# Reading an Antibody Interface on an AlpA Family Regulator

The target is an AlpA family phage regulatory protein from Mesorhizobium, and the binder is an antibody Fv.

Target sequence: MAKVYGAMTNATISVPRCKYVVEEFALDIMGWTASQLRYAQDYNGFPLPVRGMSVLVLETDDIARWARSRQYQVVRHTIGGT

Starting Fv, heavy then light chain: VH: QVQLQQPGAELVKPGASVRLSCKASGYTFDTGFLYWVRQRPGQGLQSIGGINLERDKLNFNERFKTKATLTVDKSSSIAYLQLNSLTSEDSAVYYCTRHLWLNPYNQKYYWGQGTLVTVSA VL: DIQMTQTTSSLSASLGDRVTISCRASQDIDGHVNWYQQKPDGTVKLLIYYGDRLESGVSSRFSGSGSGTDYSLTIKNLEQEDIATYFCQQNYSPPVTFGGGTKLEIK

Structure prediction before any mutation:
């Protein structure tokens, strides 16, 4: 069927293997400003904070899934290592 | 290639409702943001409201919250704008638009040709 | 809702001129502004997105600039086909909103 973005490609990003990151860390993962993150959440389905948590956190699997759907190349890493 | 197809015109009576359609072609209707814009004769563009297609979340301009209803049939790739309790002030061209976004620096915007709604007794 | 203001509603210029159209947001929108051209027949075309990014297939005679609350569209070497109304639009925060438009006419 039709592909939304066709054969376009995006940058490579590194997503930590831990289950959650604080929402602000998504800026580092994606290379975005705060307003770009908000735009992606408001208009383009980027993950929102997990409901019911005491702090604003995102699931890293959701970030990875979203990024792959936008043609990002996703690498998973361990924080504090390589 | 993405196209947004809208009927050219609708003639309606005051007090009635009308449902405007916007059909996307070329791919599935499940990502991005779709919104509707009104332009009355000789006036500027007014945003009515839109929908985040991935979350099914509506965002209306405050002045249109009671005038308009937005729905989407994703299986047929058609968006609908229903306008209620029409008056002559609702006579305008109604555009559908769709925004697709890869990243902040690679964005695609599509506009329909507009539907002219004429409210006349 | 964020208000977008284009204080100049109509602008008259000559072929070959350079013109600048201004737009002001009611708050800092961090470059989340688009510029649209509407031809007399009603056709709307995106020219500039995200403040200064030229849309694919749009002439490099068009450029966008600005930051914070103040943004501009510049048209170089004005041509007959540039007769249109130009709108700024913010997409910083829902709902999207438009400026009032600036109609460009040729002397």
């Amino acid at each position: 069927m039709a592909k939304v973005y066709g054969a376009m490609t995006n940058a490579t990003i590194s997503v930590p293997r831990c289950k959650y990151v604080v929402e602000e860390f998504a800026l580092d993962i994606m290379g975005w400003t705060a307003s770009q993150l908000r735009y992606a959440q408001d208009y383009n389905g980027f993950p929102l904070p997990v409901r019911g948590m005491s702090v604003l956190v995102l699931e890293t699997d959701d970030i990875a899934r979203w990024a792959r759907s936008r043609q990002y190349q996703v690498v998973r890493h361990t924080i504090g290592g390589t | 290639q993405v196209q947004l197809q809208q009927p050219g015109a609708e003639l309606v009576k005051p007090g009635a409702s009308v449902r405007l359609s916007c059909k996307a072609s070329g791919y599935t209707f499940d990502t991005g943001f779709l919104y509707w814009v009104r332009q009355r004769p000789g006036q500027g563009l007014q945003s009515i409201g839109g929908i985040n297609l991935e979350r099914d979340k509506l965002n209306f301009n405050e002045r249109f919250k009671t005038k308009a209803t937005l729905t989407v049939d994703k299986s047929s790739s058609i968006a609908y704008l229903q306008l209620n309790s029409l008056t002559s002030e609702d006579s305008a061209v109604y555009y559908c638009t769709r925004h697709l976004w890869l990243n902040p620096y690679n964005q695609k915007y599509y506009w329909g040709q507009g539907t002219l709604v004429t409210v006349s007794a | 809702d964020i208000q977008m203001t284009q204080t100049t509603s109509s602008l008259s210029a000559s072929l070959g001129d350079r013109v600048t159209i201004s737009c002001r947001a009611s708050q800092d929108i961090d470059g989340h502004v688009n510029w649209y051209q509407q031809k007399p027949d009603g056709t709307v075309k995106l020219l500039i997105y995200y403040g200064d990014r030229l849309e694919s297939g749009v002439s490099s005679r068009f450029s966008g600039s600005g930051s914070g609350t103040d943004y501009s569209l510049t048209i170089k070497n004005l041509e007959q086909e540039d007769i249109a109304t130009y709108f700024c639009q913010q997409n910083y925060s829902p709902p999207v909103t438009f400026g009032g438009g600036t109609k460009l006419e040729i002397k």

Every structure and every outcome below is computed; no laboratory measurement of binding supports any of them. H: and L: mark the binder's heavy and light chains, and each chain is numbered sequentially from its first residue.

## CDR-H1 facing target Tyr43

Trial 1 makes a single mutation in CDR-H1, H:Phe33 to Tyr. Predicted binding is improved, and the mutant becomes the incumbent, the design on which later trials build. Both the old ring and the new one pack on target Tyr43. Around them, H:Asn52 adds a side-chain hydrogen bond to the backbone of target Gln41, and the backbone of L:Asn91 bonds to target Tyr43. In exchange, H:Glu54 loses its hydrogen bond to the backbone of target Gly45, and two contacts with the target's N-terminal stretch disappear. Tyrosine keeps the aromatic ring and adds a polar hydroxyl, but no new contact by that hydroxyl is seen, so the source of the gain stays open.

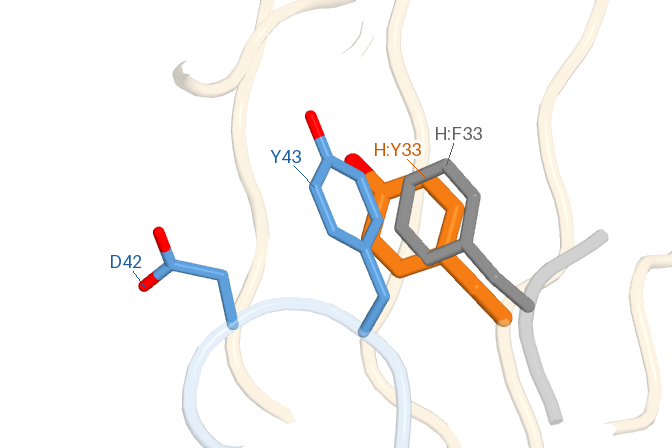
H:Phe33 to Tyr, with the old side chain in gray, the new one in orange, and target Asp42 and Tyr43 in blue. Here and below, any dashes link polar atoms that lie close in one sampled model; the text counts only contacts that most of the models share.

## CDR-L3 between target Tyr39 and Tyr43

Trial 2 turns to CDR-L3 with L:Asn91 to Leu. Predicted affinity is essentially unchanged, so the incumbent stays. Asparagine packs on target Tyr39 and Tyr43, and leucine does the same. The hydrogen bond to target Tyr43 comes from the backbone at this position and survives the swap. A greasy side chain of similar size is probably at home between two aromatic rings.

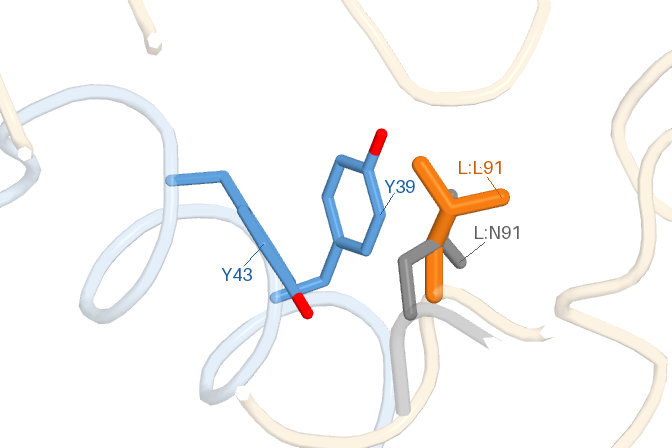
L:Asn91 to Leu, drawn with target Tyr39 and Tyr43.

Trial 3 tests the same position with a much larger residue, L:Asn91 to Trp. The mutation is predicted to destabilize the complex severely, and the incumbent is kept. Where asparagine sat against target Tyr39 and Tyr43, the model cannot place the tryptophan with any confidence, so its contacts cannot be read. Bulk is the likely problem, since leucine is tolerated here.

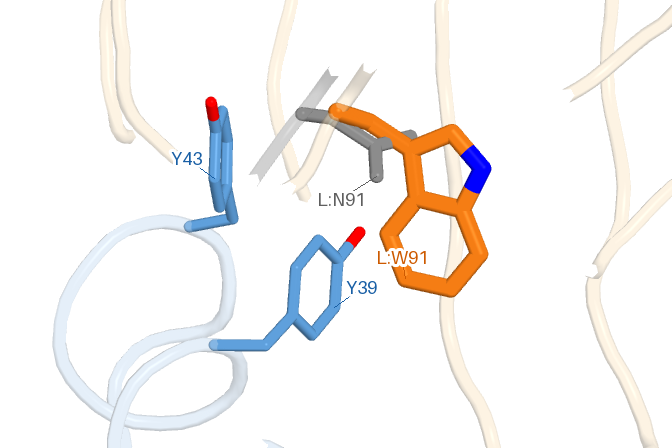
L:Asn91 to Trp, drawn with target Tyr39 and Tyr43.

## CDR-H3 and CDR-H2 along the edge

In trial 4 the mutation is H:Tyr105 to Asn, in CDR-H3. Predicted binding does not move appreciably, and the incumbent remains. The tyrosine has no lasting contact with the target at this stage, and the asparagine only grazes target Met8, Thr9 and Asn10. The backbone bond from L:Asn91 to target Tyr43 is lost, apparently without cost. A side chain that does little can presumably be exchanged cheaply.

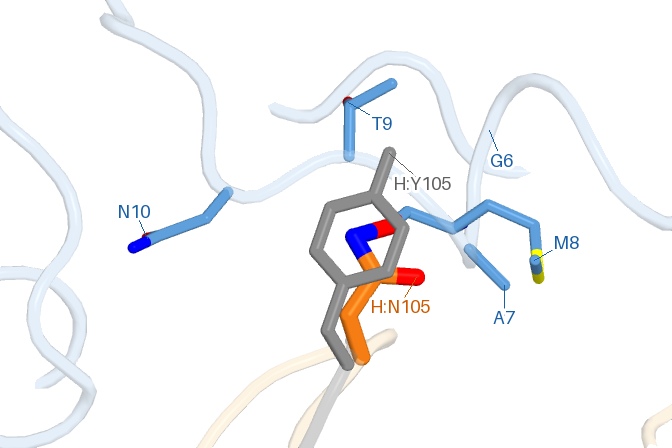
H:Tyr105 to Asn, drawn with target residues Gly6 to Asn10.

Trial 5 changes H:Leu58 to Ile, in CDR-H2. Again the prediction is level with the incumbent, which is not replaced. Neither side chain holds a steady contact with the target, and the two are alike in size and greasiness. Two backbone hydrogen bonds appear elsewhere, from H:Leu102 to target Tyr72 and from L:Ser93 to target Tyr43, but they bring no predicted benefit.

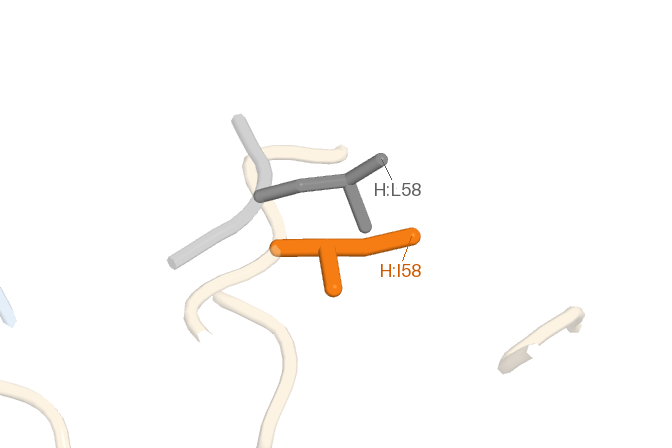
H:Leu58 to Ile, a position with no target residue close enough to be drawn.

Trial 6 pairs H:Leu102 to Ile, in CDR-H3, with L:Pro94 to Val, in CDR-L3. Predicted affinity is far lower, and the pair is dropped. The leucine brushes target Arg70 and Gln71; the isoleucine touches those two and also target Asn44, Trp66 and Tyr72, all lightly. Valine packs on target Asp42 and Tyr43 as the proline did, and adds a backbone hydrogen bond to Tyr43. These contacts do not account for so large a drop, and the trial cannot say which mutation is responsible.

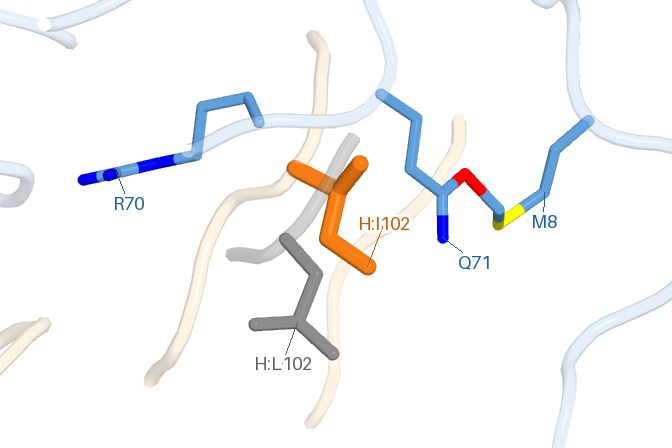
H:Leu102 to Ile, drawn with target Met8, Arg70 and Gln71.

Trial 7 combines H:Tyr33 to His, in CDR-H1, with H:Leu102 to Ser, in CDR-H3. Predicted binding is greatly reduced, and the incumbent stands. Histidine still packs on target Tyr43, and serine now packs on target Arg70, which the leucine only brushed. H:Trp101 even gains a hydrogen bond to target Tyr39. The contact list looks healthy, so the cause lies somewhere it does not show, and the two mutations cannot be separated.

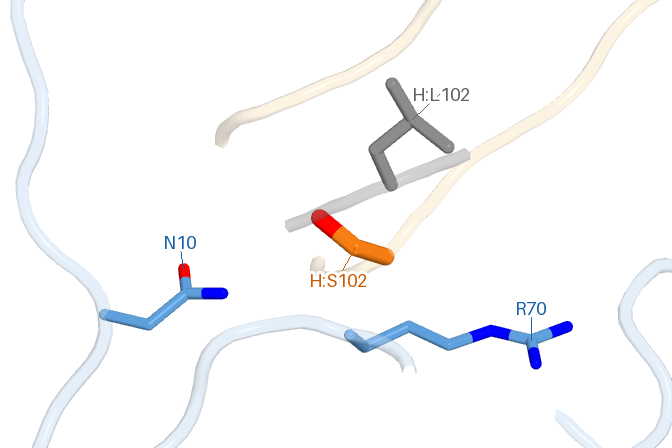
H:Leu102 to Ser, drawn with target Asn10 and Arg70.

## CDR-H2 at target Gly45 and Arg70

Trial 8 makes two acidic mutations, H:Glu54 to Asp in CDR-H2 and H:Gln107 to Glu in CDR-H3. Together they are predicted to stabilize the complex, and this double mutant is the new incumbent. Aspartate keeps the packing on target Gly45 and the salt bridge with target Arg70, and adds a side-chain hydrogen bond to the backbone of Gly45. Glu107 merely grazes target Tyr39, where glutamine had no steady contact. Nearby, H:Thr31 now hydrogen-bonds to Arg70, and H:Pro104 packs on target Ala11. Keeping a negative charge opposite Arg70 likely helps, though the credit belongs to the pair.

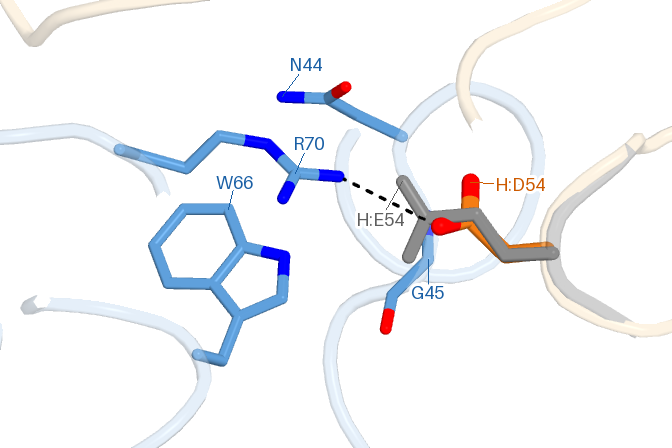
H:Glu54 to Asp, drawn with target Asn44, Gly45, Trp66 and Arg70.

## CDR-L3 again, with its heavy-chain neighbours

Trial 9 joins H:Tyr33 to Phe, in CDR-H1, with L:Tyr92 to Ile, in CDR-L3. Predicted binding is unchanged, and the incumbent holds its place. Phenylalanine packs on target Tyr43 just as tyrosine does. On the light chain, tyrosine packs on target Ser35 and Arg38 and hydrogen-bonds to Arg38, whereas isoleucine only skims target Asp42 and Tyr43. The loss may be offset by new contacts elsewhere, including the returning backbone bond from L:Asn91 to Tyr43.

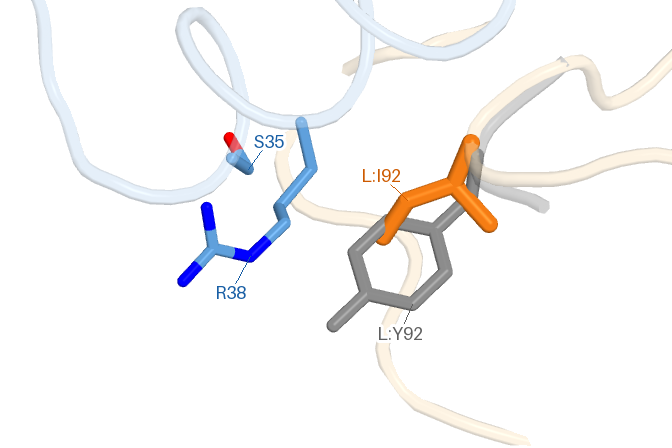
L:Tyr92 to Ile, drawn with target Ser35 and Arg38.

Trial 10 pairs H:Tyr109 to Leu, in CDR-H3, with L:Ser93 to Ile, in CDR-L3. The outcome is a much lower predicted affinity, and neither mutation is retained. Tyr109 grazes target Tyr39, but leucine has no steady contact. Serine and isoleucine at L:93 both touch target Tyr43 only lightly. The backbone bond from H:Trp101 to target Arg70 also goes, as does the packing of H:Pro104 on target Ala11. Those losses suggest that CDR-H3 sits less well, but they do not reveal which mutation is to blame.

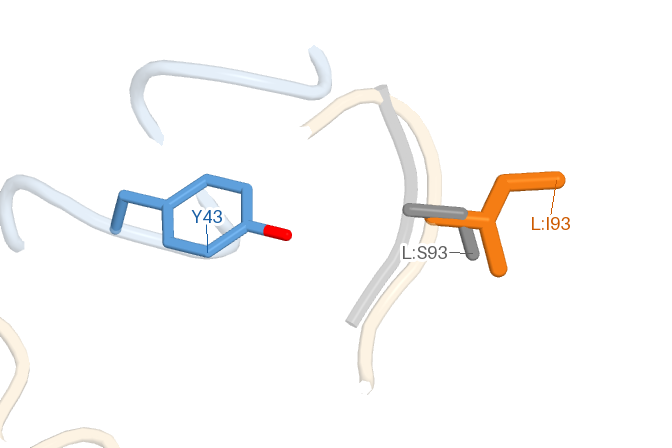
L:Ser93 to Ile, drawn with target Tyr43.

## CDR-H1 and CDR-H2 around target Arg70

Trial 11 places a charge in CDR-H1 with H:Gly32 to Arg. Predicted binding is reduced, so the incumbent is unchanged. Glycine barely meets target Tyr43 and Asn44; arginine packs on Asn44 but brings its positive charge close to target Arg70. H:Asp30 picks up a salt bridge with Arg70, while H:Thr31 and the backbone of H:Trp101 lose their hydrogen bonds to it. Repulsion between like charges is the probable reason.

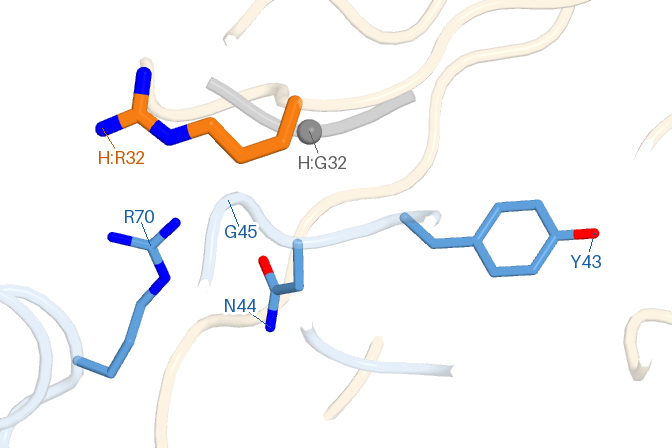
H:Gly32 to Arg, drawn with target Tyr43, Asn44, Gly45 and Arg70.

Trial 12 couples H:Asn52 to Glu, in CDR-H2, with L:Tyr50 to Phe, in CDR-L2. The pair is predicted to destabilize the complex, and it is set aside. The asparagine side chain hydrogen-bonds to the backbone of target Gln41 and Asp42; glutamate instead packs on target Tyr43 and bonds to the backbone of target Gly45, where H:Asp54 loses its own bond. L:Tyr50 packs on and hydrogen-bonds to target Gln36, and phenylalanine keeps neither contact. Without a hydroxyl, phenylalanine cannot replace that bond, which may explain part of the drop, but the two mutations were not tested apart.

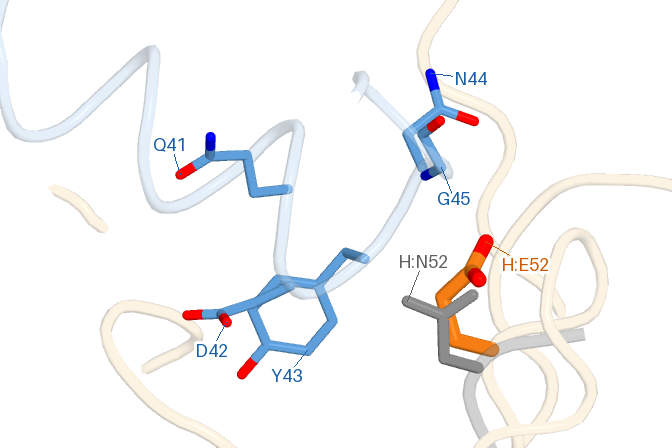
H:Asn52 to Glu, drawn with target residues Gln41 to Gly45.

## The tip of CDR-H3 and the loops beside it

Trial 13 changes one residue of CDR-H3, H:Leu102 to Phe. Predicted affinity is lower, and the incumbent carries on. Leucine lightly touches target Ser69, Arg70 and Gln71; phenylalanine touches only the first two. The backbone bond from H:Trp101 to Arg70 and the packing of H:Pro104 on target Ala11 both vanish. The bulkier ring perhaps disturbs its neighbours in the loop.

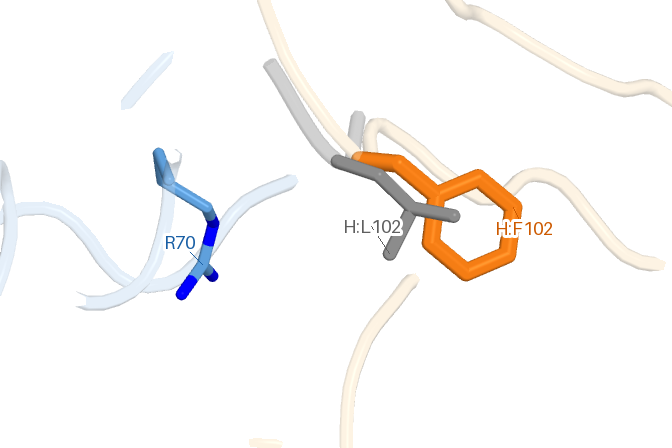
H:Leu102 to Phe, drawn with target Arg70.

Trial 14 combines H:Tyr33 to Gly, in CDR-H1, with H:Arg55 to Val, in CDR-H2. Predicted binding falls sharply, and the incumbent stays. The lost tyrosine packed on target Tyr43. The lost arginine packed on target Gly45 and Leu48, with side-chain hydrogen bonds to the backbone of target Gln41 and Phe46. The model places neither replacement reliably. Glycine has no ring and valine's side chain cannot hydrogen-bond, so both anchors are probably weakened, in shares that remain unknown.

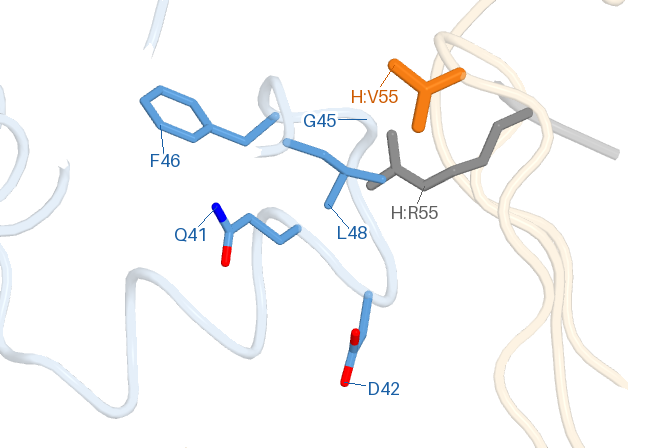
H:Arg55 to Val, drawn with target Gln41, Asp42, Gly45, Phe46 and Leu48.

Trial 15 is L:Ser93 to Gly, in CDR-L3. It makes no real difference to predicted binding, and the incumbent is not displaced. Serine just touches target Tyr43; glycine makes a backbone hydrogen bond to it. Removing such a small side chain likely costs little because it was doing little.

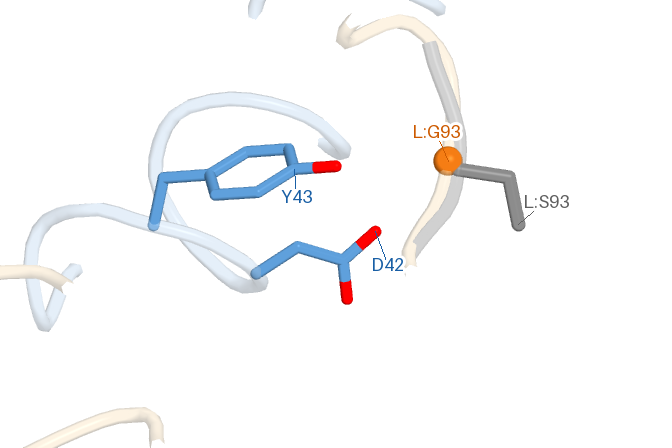
L:Ser93 to Gly, drawn with target Asp42 and Tyr43.

Trial 16 pairs H:Trp101 to Met, in CDR-H3, with L:Asn91 to Leu, in CDR-L3. Predicted affinity is higher, and the double mutant becomes the incumbent. Tryptophan packs on target Trp32, Tyr39, Ala40 and Asn44; methionine packs on Asn44, Trp66 and Arg70, and keeps the backbone hydrogen bond to Arg70. Leu91 again packs on Tyr39 and Tyr43, now with a backbone bond to Tyr43. The same leucine was neutral alone in trial 2, which hints that methionine matters, but that was a different background. A slimmer, flexible greasy side chain may simply fit better here.

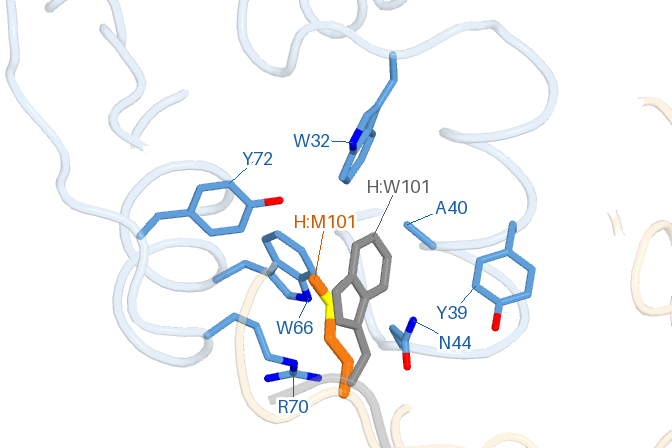
H:Trp101 to Met, drawn with target Trp32, Tyr39, Ala40, Asn44, Trp66, Arg70 and Tyr72.

Trial 17 alters two adjacent CDR-H3 residues, H:Leu102 to Phe and H:Asn103 to Arg. Predicted binding is reduced, and the incumbent is retained. Phe102 packs on target Gln71, which leucine only touched, and Arg103 hydrogen-bonds to Gln71 and packs on target Tyr72, where asparagine packed on Gln71. H:Tyr105 meanwhile loses its packing on target Ala11. More local contact does not bring a better prediction. Phenylalanine at 102 also did poorly alone in trial 13, so it may contribute, while the effect of Arg103 is unresolved.

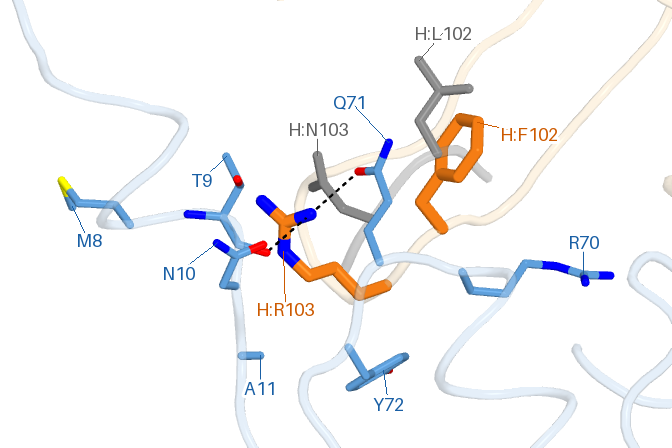
H:Leu102 to Phe and H:Asn103 to Arg, with the old binder laid onto the new pose and target residues Met8 to Ala11 and Arg70 to Tyr72 drawn.

Trial 18 tests H:Arg55 to His, in CDR-H2, together with H:Asn103 to Ser, in CDR-H3. The prediction stays about where it was, and the incumbent is kept. Histidine still packs on target Gly45 and Leu48 and hydrogen-bonds to the backbone of target Phe46, though the bond to Gln41 is gone. Serine packs on target Gln71 as asparagine did. Histidine is polar enough to preserve part of arginine's role, which may be why the pair is tolerated.

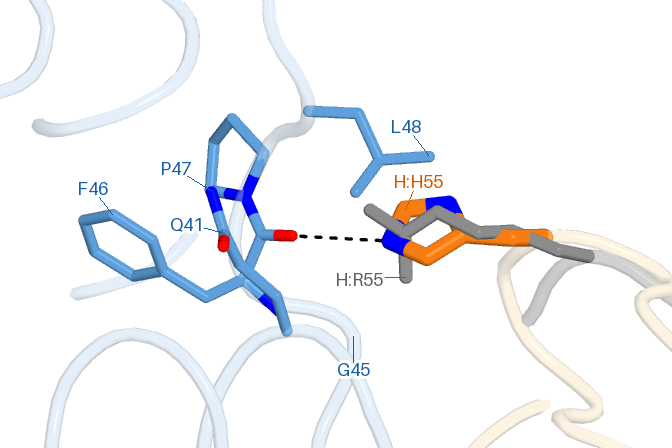
H:Arg55 to His, drawn with target Gln41 and residues Gly45 to Leu48.

## What this target wants from a binder

The best design overall is the one from trial 16. It carries H:Phe33 to Tyr, H:Glu54 to Asp, H:Trp101 to Met, H:Gln107 to Glu and L:Asn91 to Leu, and its predicted binding is far better than the start's.

Final Fv, heavy then light chain: VH: QVQLQQPGAELVKPGASVRLSCKASGYTFDTGYLYWVRQRPGQGLQSIGGINLDRDKLNFNERFKTKATLTVDKSSSIAYLQLNSLTSEDSAVYYCTRHLMLNPYNEKYYWGQGTLVTVSA VL: DIQMTQTTSSLSASLGDRVTISCRASQDIDGHVNWYQQKPDGTVKLLIYYGDRLESGVSSRFSGSGSGTDYSLTIKNLEQEDIATYFCQQLYSPPVTFGGGTKLEIK

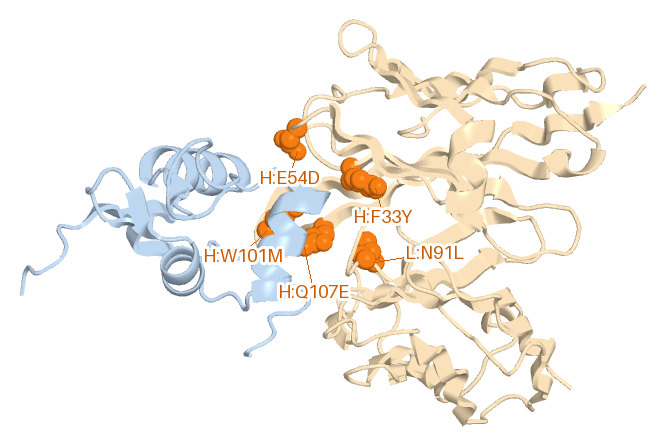
The whole final complex, with the target in pale blue, the binder in pale orange, and side chains that differ from the start as orange spheres.

The predictions favor an aromatic ring at H:33 against target Tyr43. Tyrosine improves on phenylalanine in trial 1, yet the reverse change is neutral in trial 9 alongside another mutation, so the ring looks more important than the hydroxyl. At L:91, between target Tyr39 and Tyr43, a medium-sized side chain suits; tryptophan is to be avoided.

Near target Arg70, they favor a negative charge at H:54 and disfavor a positive one at H:32. At H:55, a side chain able to hydrogen-bond to the target backbone seems preferable: histidine is tolerated and valine is not, though both were tested in pairs. H:Asn52 and L:Tyr50 are best left alone, since changing them together costs predicted affinity.

In CDR-H3, methionine at H:101 appears in the best design, with its share of the gain unproven. Leucine at H:102 is worth keeping: every replacement tried there, alone or in a pair, lowers predicted binding, even when local contacts increase. That is the broader caution here, because a longer contact list does not guarantee a better prediction.